The target was alkyl hydroperoxide reductase AhpD from Pseudomonadota.

Target sequence: MNVHTTINHYESGAQIMTALQGVEATIAATGFDEKLHHLILLRASQINGCGFCVKMHTRDARKAGETNERLDHLIIWRHCDDFSEKEKLAFEWTEALTELNKEDQLSRLRQELKKHYSDQEISTLTAMVGMINLWNRIAISNH

Starting minibinder sequence: MPAKKIAELIKEYQEGEEAFDELAEKIKKYVEENKLDPKKVLNSAADYYAEKYEGEGKKEIGDIIDFVMFRIQ

Folding the sequences together gives this model.
Amino acid sequence: MNVHTTINHYESGAQIMTALQGVEATIAATGFDEKLHHLILLRASQINGCGFCVKMHTRDARKAGETNERLDHLIIWRHCDDFSEKEKLAFEWTEALTELNKEDQLSRLRQELKKHYSDQEISTLTAMVGMINLWNRIAISNH
Amino acid sequence: MPAKKIAELIKEYQEGEEAFDELAEKIKKYVEENKLDPKKVLNSAADYYAEKYEGEGKKEIGDIIDFVMFRIQ
């Protein structure tokens, strides 16, 4: 018998979970950079403080070919040379959409993203950030 | 005991460097080969894990079960 206050989402919200799985499959089918994708999920999970999520995305990134050095430095991506300009823009977008600070200048950041990403890639990236924040919240809601 | 076996697989994942997709695939295979009800056996594995083991991984068992269920359904 587990903790009586947790929600079994796959029992109580099965249709919602199925729909979310469909969104994930659609995102995967876009062909977005797989390694960057893992780093985006990891960065958002670090900000939101989901311990399981951080462990999972760290290991998945490593399986996809990510180095321990880049994983260790992700939390300080602004202050290291391990990441490209294209990658740093994606991390900045991830942080802006996770924290939702009113003072963020999203239009300027979006213009910088367009120099490196297609509109379809930016839409996918934005959806990825929304989805990881959703999964982080689902997990955290039972903590 | 199926719940014990799954709990042992989860403990190995927690203690090692295994990617989560690898754990999920091992559990899926075990469930299918033994014709188990995934919801029942995973809930029982979580209970076994929480009762048997101490440490950091115990706090994560609920998340692990939820996300395994996501991958194997």
């Amino acid at each position: 018998m587990n903790v009586h206050t947790t929600i079994n989402h796959y029992e109580s919200g099965a249709q919602i979970m199925t729909a979310l799985q469909g969104v994930e499959a659609t995102i995967a089918a876009t062909g977005f950079d797989e390694k960057l994708h893992h780093l985006i999920l990891l960065r958002a999970s670090q900000i939101n403080g989901c311990g399981f999520c951080v462990k999972m995305h760290t290991r998945d990134a490593r399986k996809a070919g990510e180095t321990n050095e880049r994983l260790d430095h992700l939390i300080i991506w602004r202050h290291c040379d391990d990441f490209s300009e294209k990658e740093k823009l994606a991390f900045e977008w991830t942080e802006a959409l996770t924290e939702l600070n009113k003072e963020d200048q999203l239009s300027r950041l979006r213009q910088e993203l367009k120099k490196h990403y297609s509109d379809q890639e930016i839409s996918t990236l934005t959806a990825m950030v929304g989805m990881i924040n959703l999964w982080n919240r689902i997990a955290i809601s039972n903590h | 005991m199926p719940a014990k076996k799954i709990a042992e697989l989860i403990k190995e994942y927690q203690e090692g460097e295994e990617a989560f997709d690898e754990l999920a695939e091992k559990i899926k295979k075990y469930v299918e080969e033994n014709k188990l009800d995934p919801k029942k056996v995973l809930n029982s594995a979580a209970d076994y894990y929480a009762e048997k083991y101490e440490g950091e991984g115990k706090k994560e068992i609920g998340d692990i079960i939820d996300f395994v269920m996501f991958r194997i359904q």

All structures and changes in binding described here were predicted by a computational model, and none was measured.

## Round 1: A19G + Y49F + D66K

Made on the starting design, the initial template, A19G + Y49F + D66K gave a large predicted loss. Binder loop residue A19 had rested against target K63, Y49 had no stable partner, and D66 had grazed target H9, Y10 and N142. The variant could not be placed reliably, so there were no new contacts to interpret. A looser loop or the charge reversal at position 66 could have been responsible.

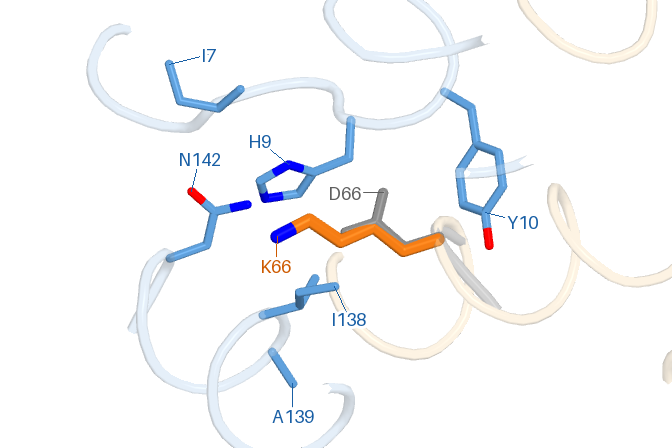
D66K near target H9, Y10 and N142, with the variant overlaid on the earlier pose, the old side chain in gray, the new one in orange and target residues in blue. Here and below, any dashes link polar atoms that lie close in one sampled model; the description keeps to bonds found in a majority of the models.

## Round 2: E17D + D66K

E17D + D66K was predicted to be deleterious. Binder E17 had formed a salt bridge with target R62, and aspartate offered the same charge with less reach. Again no trustworthy pose emerged. The shared D66K cast suspicion on lysine beside target H9, Y10 and N142, although neither round tested it alone.

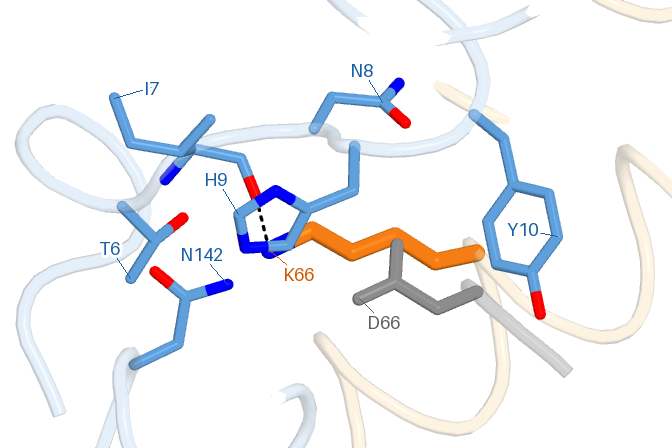
D66K beside target residues T6 through Y10 and N142.

## Round 3: K59E + M69G

K59E + M69G produced a large predicted gain and became the template. Both positions lay in binder helix 4. K59 had made no lasting contact, whereas E59 lay against target H143 and hydrogen-bonded to it, a natural pairing of carboxylate and imidazole.

M69 had packed against target Y10, which G69 hardly reached, but binder L42 and I65 now met that ring. Binder D66 also gained a hydrogen bond to target N142, while A19, F20 and F70 each gave up a contact. Removing methionine may have let Y10 settle against other side chains, but the credit could not be divided between the replacements.

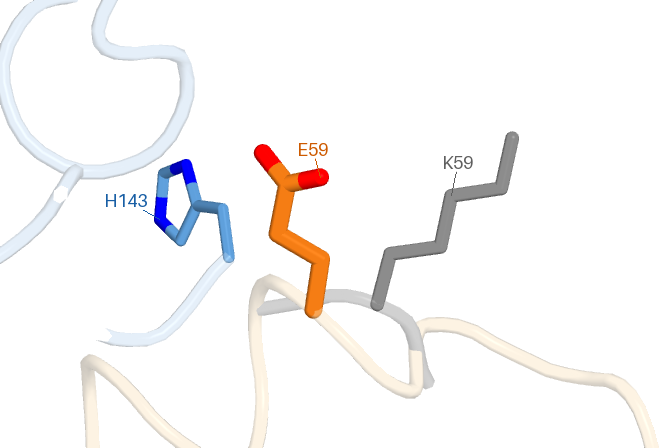
K59E next to target H143.

## Round 4: F20I + E60N + Q73D

The variant with F20I + E60N + Q73D was predicted to bind much worse than the new template. In binder helix 2, I20 still touched target F52 and M56, though without an aromatic ring. N60 lay against target F52 but lacked the salt bridge E60 had made to target K55, and terminal D73 lost the glutamine's contact with target Y10. Binder E59 also left target H143, so the damage was plausibly spread over several sites.

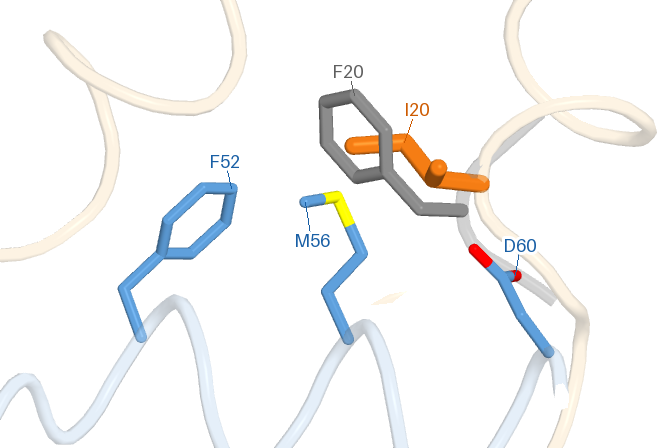
F20I with target F52, M56 and D60.

## Round 5: Y13G + N43Y + D63K

A large predicted loss followed Y13G + N43Y + D63K. In the template, binder Y13 had leaned on target R59, N43 had hydrogen-bonded to target Y10, and D63 had contacted target F52 and hydrogen-bonded to H143. The replacements removed a ring, added bulk and reversed a charge, respectively. Any of these could have mattered, and the modelled pose was too uncertain to distinguish them.

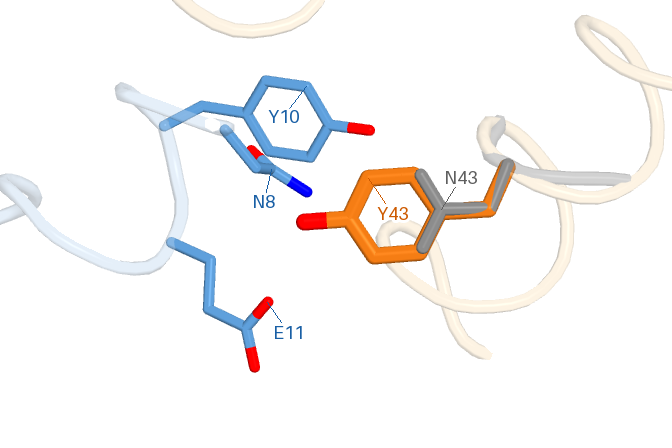
N43Y near target N8, Y10 and E11, with the variant overlaid on the earlier pose.

## Round 6: E18Q + D63G

E18Q + D63G was predicted to be strongly deleterious. Binder loop residue 18 kept its backbone hydrogen bond with target R59, as might be expected of a conservative replacement. G63, however, only brushed target F52 and lost target H143, and the hydrogen bond from binder E59 to that histidine disappeared too. This pointed to D63G as the likelier cause and suggested that the two binder acids held H143 together.

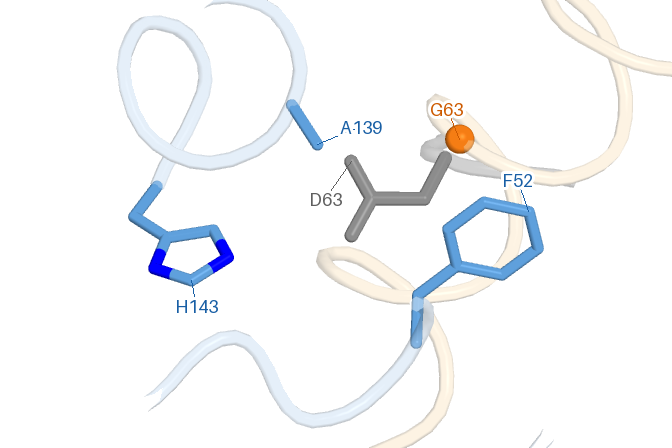
D63G with target F52, A139 and H143.

## Round 7: Y13Q + E17I + E60S

With Y13Q + E17I + E60S, the binder was predicted to bind far worse. The replacements removed the ring that had lain against target R59, put a hydrophobic residue at a loop position skimming the same arginine, and took away the acid paired with target K55. No dependable pose was obtained. As in round 4, neutralizing binder E60 accompanied a large loss, which hinted that its charge mattered.

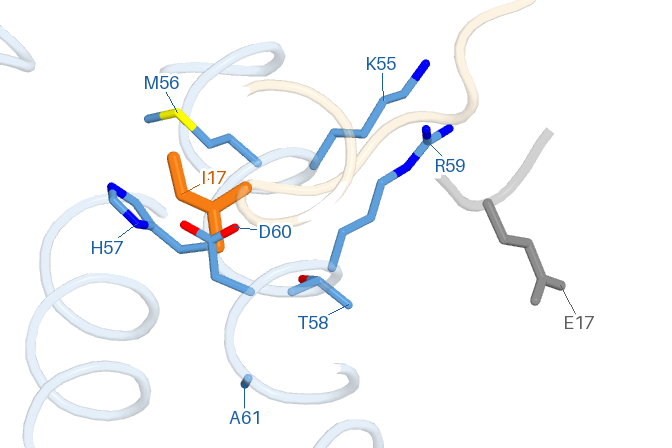
E17I beside target residues K55 through A61, with the variant overlaid on the earlier pose.

## Round 8: E59K + I64P + G69M

E59K + I64P + G69M led to a predicted loss. Two replacements undid round 3, and the contacts followed: binder K59 let go of target H143, while M69 returned to target Y10 as binder L42 and I65 left it. P64 still touched target F52, as I64 had, but the salt bridge from binder E60 to target K55 was gone. Proline tends to distort a helix, although the reversions alone could have explained this result.

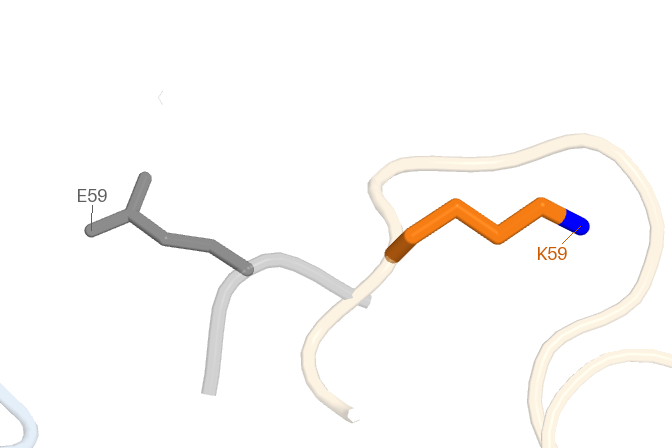
E59K, with the old binder overlaid on the new pose and no target residue near enough to draw.

## Round 9: A19W + D66V

The pair A19W + D66V brought a large predicted loss. Where binder A19 had made only glancing contacts, W19 spread over target D60, K63 and A64. V66 exchanged the aspartate's hydrogen bond to target N142 for packing against H9. Meanwhile, binder E22 lost its salt bridge to target K63, and binder N43 and I65 lost target Y10. The bulky indole may have disturbed more than it added, though valine, a modest helix former, could have contributed.

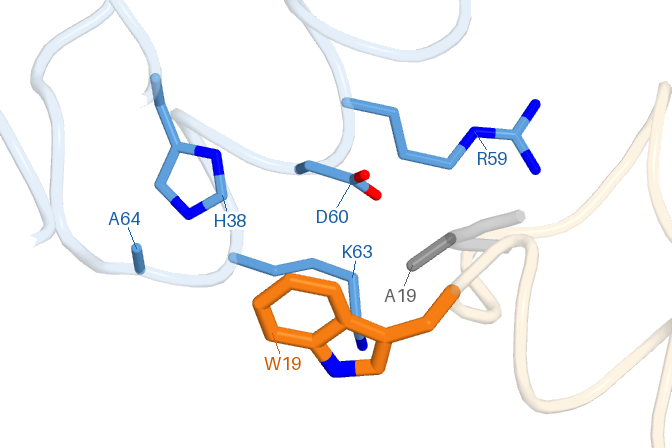
A19W among target R59, D60, K63 and A64.

## Round 10: E17D + E60D + I64V

E17D + E60D + I64V, which shortened each side chain by one carbon, was predicted to bind worse. The local contacts did not explain why. Binder D17 gained a salt bridge to target R62, binder D60 kept the one to target K55 and added a hydrogen bond to the F52 backbone, and V64 stayed on target F52. The visible cost lay elsewhere, in the lost hydrogen bond between binder E59 and target H143.

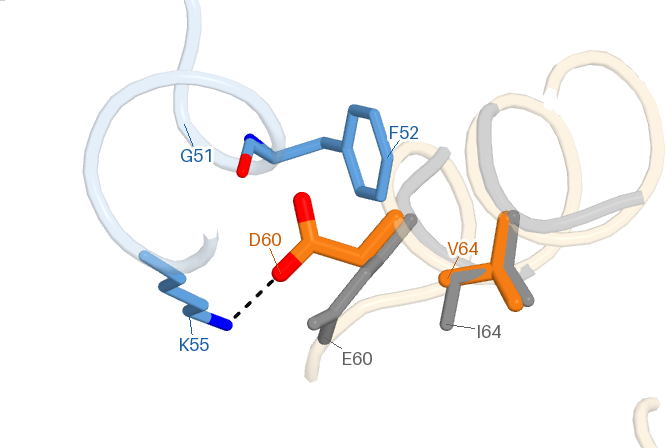
E60D and I64V with target G51, F52 and K55.

## Round 11: E17D + G69A + F70I

E17D + G69A + F70I was predicted to be neutral, and the template stayed. Binder position 17 remained at the fringe of target R59. A69 reached target Y10 while binder L42 and I65 lost it, echoing the exchange seen with methionine. Binder F70 had spanned target H9, Y10, M17, W135 and I138, whereas I70 touched M17 and Q21. The broad aromatic footprint thus appeared dispensable, at least in this combination.

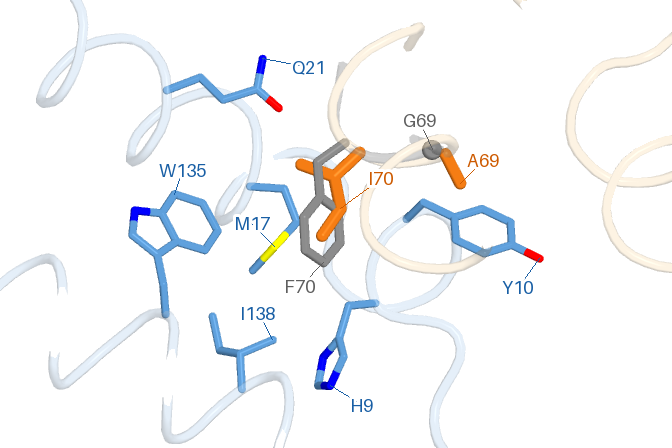
F70I and G69A with target H9, Y10, M17, Q21, W135 and I138.

## Round 12: A46G + D66L + F70I

A46G + D66L + F70I was predicted to be beneficial, and all three entered the template. Position 46 in binder helix 3 had no stable target contact before or after. L66 gave up the hydrogen bond to target N142 and packed against H9, while I70 sat on target M17, Q21 and W135. Binder E60 also picked up target F52, and Q73 hydrogen-bonded to target T18.

Since F70I had been part of a neutral set, D66L was a reasonable but unproven source of the gain. Valine had also reached H9 in round 9, but it came with A19W and suits a helix less well than leucine.

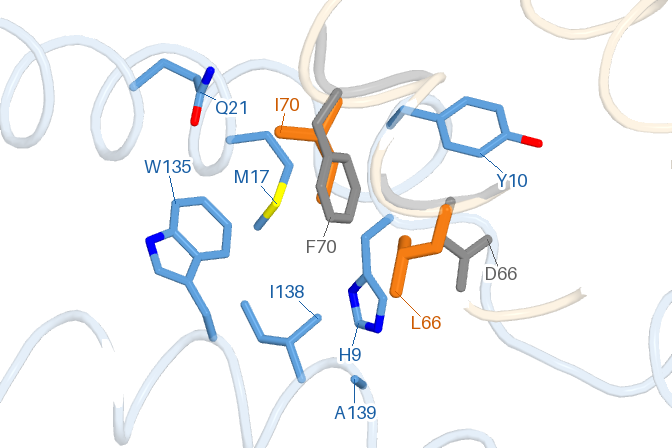
F70I and D66L with target H9, Y10, M17, Q21 and W135.

## Round 13: Y13E + L42V + D47L

Against the updated template, Y13E + L42V + D47L gave a large predicted loss. In binder helix 1, E13 preserved the backbone hydrogen bond to target R59 but lost the tyrosine's packing against F52 and R59. In helix 3, V42 stayed on target Y10 and L47 made fuller contact with target V3. Binder D21 also ended up near the like-charged target D60. The missing ring seemed a likely cause, with an acid near the arginine apparently no substitute for it.

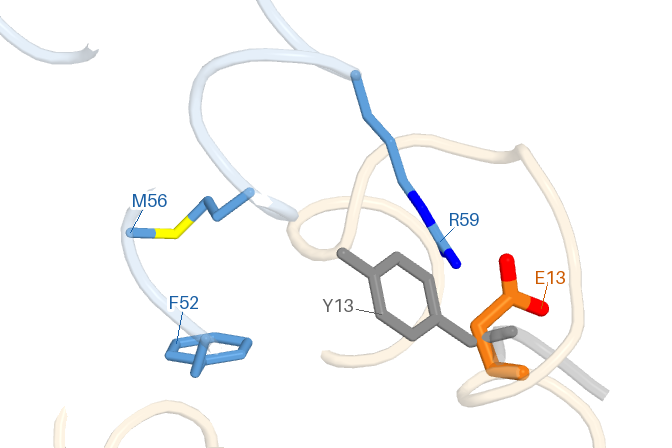
Y13E with target F52, M56 and R59.

## Round 14: F20I + F67V + Q73I

F20I + F67V + Q73I was predicted to be deleterious. Both binder phenylalanines had contacted target F52, with F67 also reaching W135 and A139, but I20 and V67 packed only against target M56. I73 traded hydrogen bonds to target T18 and the A14 backbone for contact with Y10. The smaller branched side chains probably underfilled the hydrophobic patch, though the lost hydrogen bonds may also have counted.

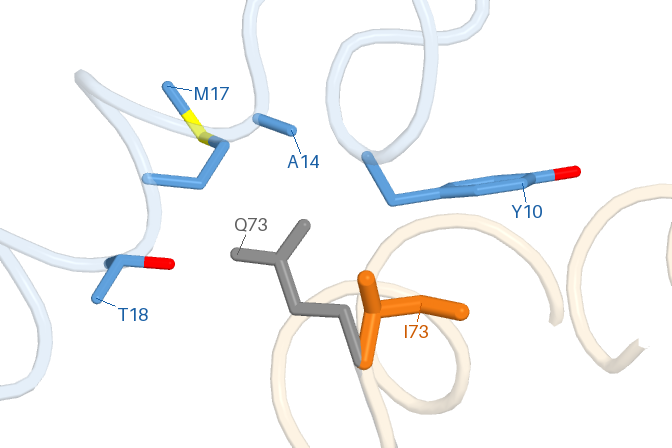
Q73I with target Y10, A14, M17 and T18.

## Round 15: E17P + L66E + F67L

The E17P + L66E + F67L variant was predicted to bind much worse. In this template, binder E17 had paired with target R62, L66 had covered target H9, and F67 had met target F52, W135 and A139. The variant had no reliable pose, so a constrained loop, a charge at a packing position and a missing aromatic ring all remained possible explanations.

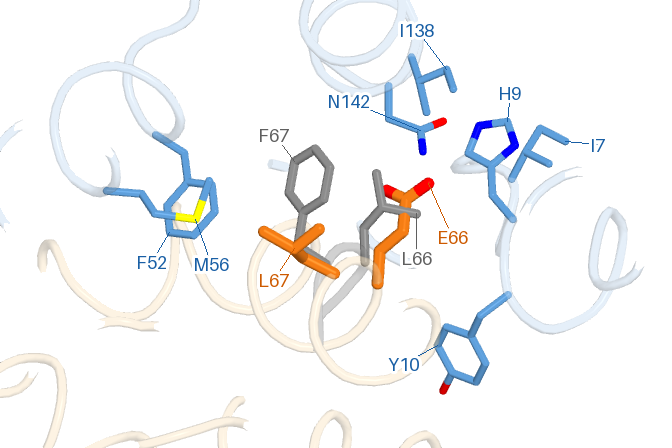
L66E and F67L near target H9, Y10, F52, M56 and N142.

## Round 16: A19V + K39V + A50L

A predicted gain came with A19V + K39V + A50L, which was carried forward as the template. Binder V19 kept the alanine's contact with target K63 and added R59, plausibly fitting along their aliphatic stems without the bulk of tryptophan. In helix 3, V39 touched target Y10 and E11 just as lysine had, and position 50 still had no steady partner. Binder Q14 gained a hydrogen bond to target K55, while N43 lost its bond to target Y10 and I70 left target W135. No single replacement could be credited.

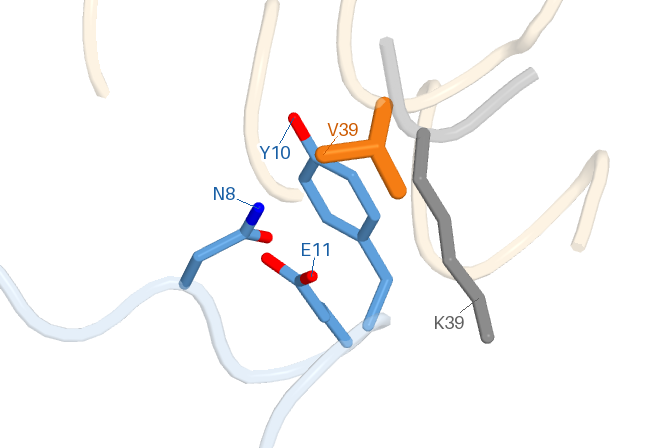
K39V with target N8, Y10 and E11.

## Round 17: D63H + I70M

D63H + I70M was predicted to be strongly deleterious. Binder H63 retained target F52 and H143, including the hydrogen bond to the latter, and added A139. M70 kept target M17 and exchanged Q21 for Y10 and W135, while binder L42 lost Y10. These contacts did not readily explain so large a loss. Together with the lysine and glycine variants, the result suggested that position 63 needed its negative charge, although none of them isolated it.

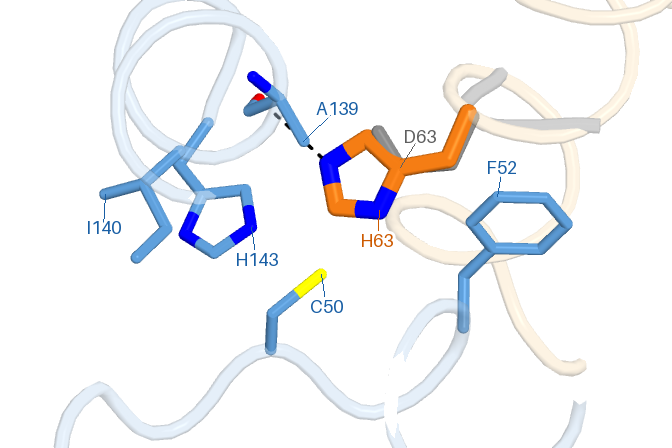
D63H with target C50, F52, A139, I140 and H143.

## Round 18: F20Y + E22D

F20Y + E22D resulted in a predicted loss, leaving the template unchanged. Binder Y20 contacted target F52 and M56 as phenylalanine had, but D22, also in helix 2, scarcely reached target K63 and lost the glutamate's salt bridge. The shorter acid was the more visible explanation, though a hydroxyl on a hydrophobic patch could also have been costly.

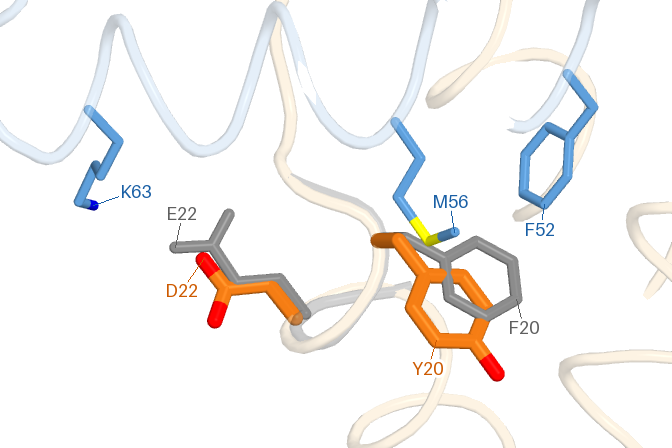
F20Y and E22D with target F52, M56 and K63.

## The final design and what the predictions favored

The best design came from round 16 and was predicted to bind far better than the start, with a confidently modelled interface. It carried A19V + K39V + A46G + A50L + K59E + D66L + M69G + F70I.

Final sequence: MPAKKIAELIKEYQEGEEVFDELAEKIKKYVEENKLDPVKVLNSAGDYYLEKYEGEGKEEIGDIILFVGIRIQ

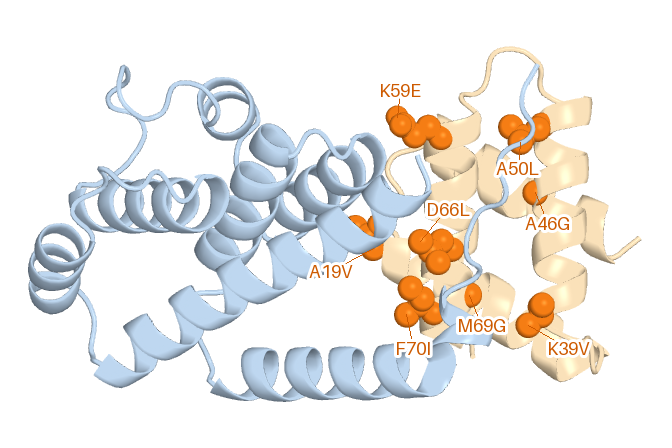
The whole final complex, with the target in pale blue, the binder in pale orange and side chains that differ from the start as orange spheres.

Because replacements always came in groups, the preferences of single positions remained inferences. The predictions favored a hydrophobic center, with binder F20, I64 and F67 around target F52, M56 and W135, and binder Y13 against target R59. Around it they favored acids with the right reach: binder E59 and D63 at target H143, binder E60 at target K55, and binder E22 at target K63.

At the edges, they favored moderate aliphatic side chains: binder V19 on target R59 and K63, V39 and L42 on target Y10, L66 on target H9, and I70 on target M17 and Q21, with a small residue at binder position 69. They disfavored variants that removed the binder's rings at 13, 20 or 67, neutralized or reversed the acids at 59, 60 or 63, shortened those at 22 or 60, or introduced tryptophan at 19 or lysine or glutamate at 66.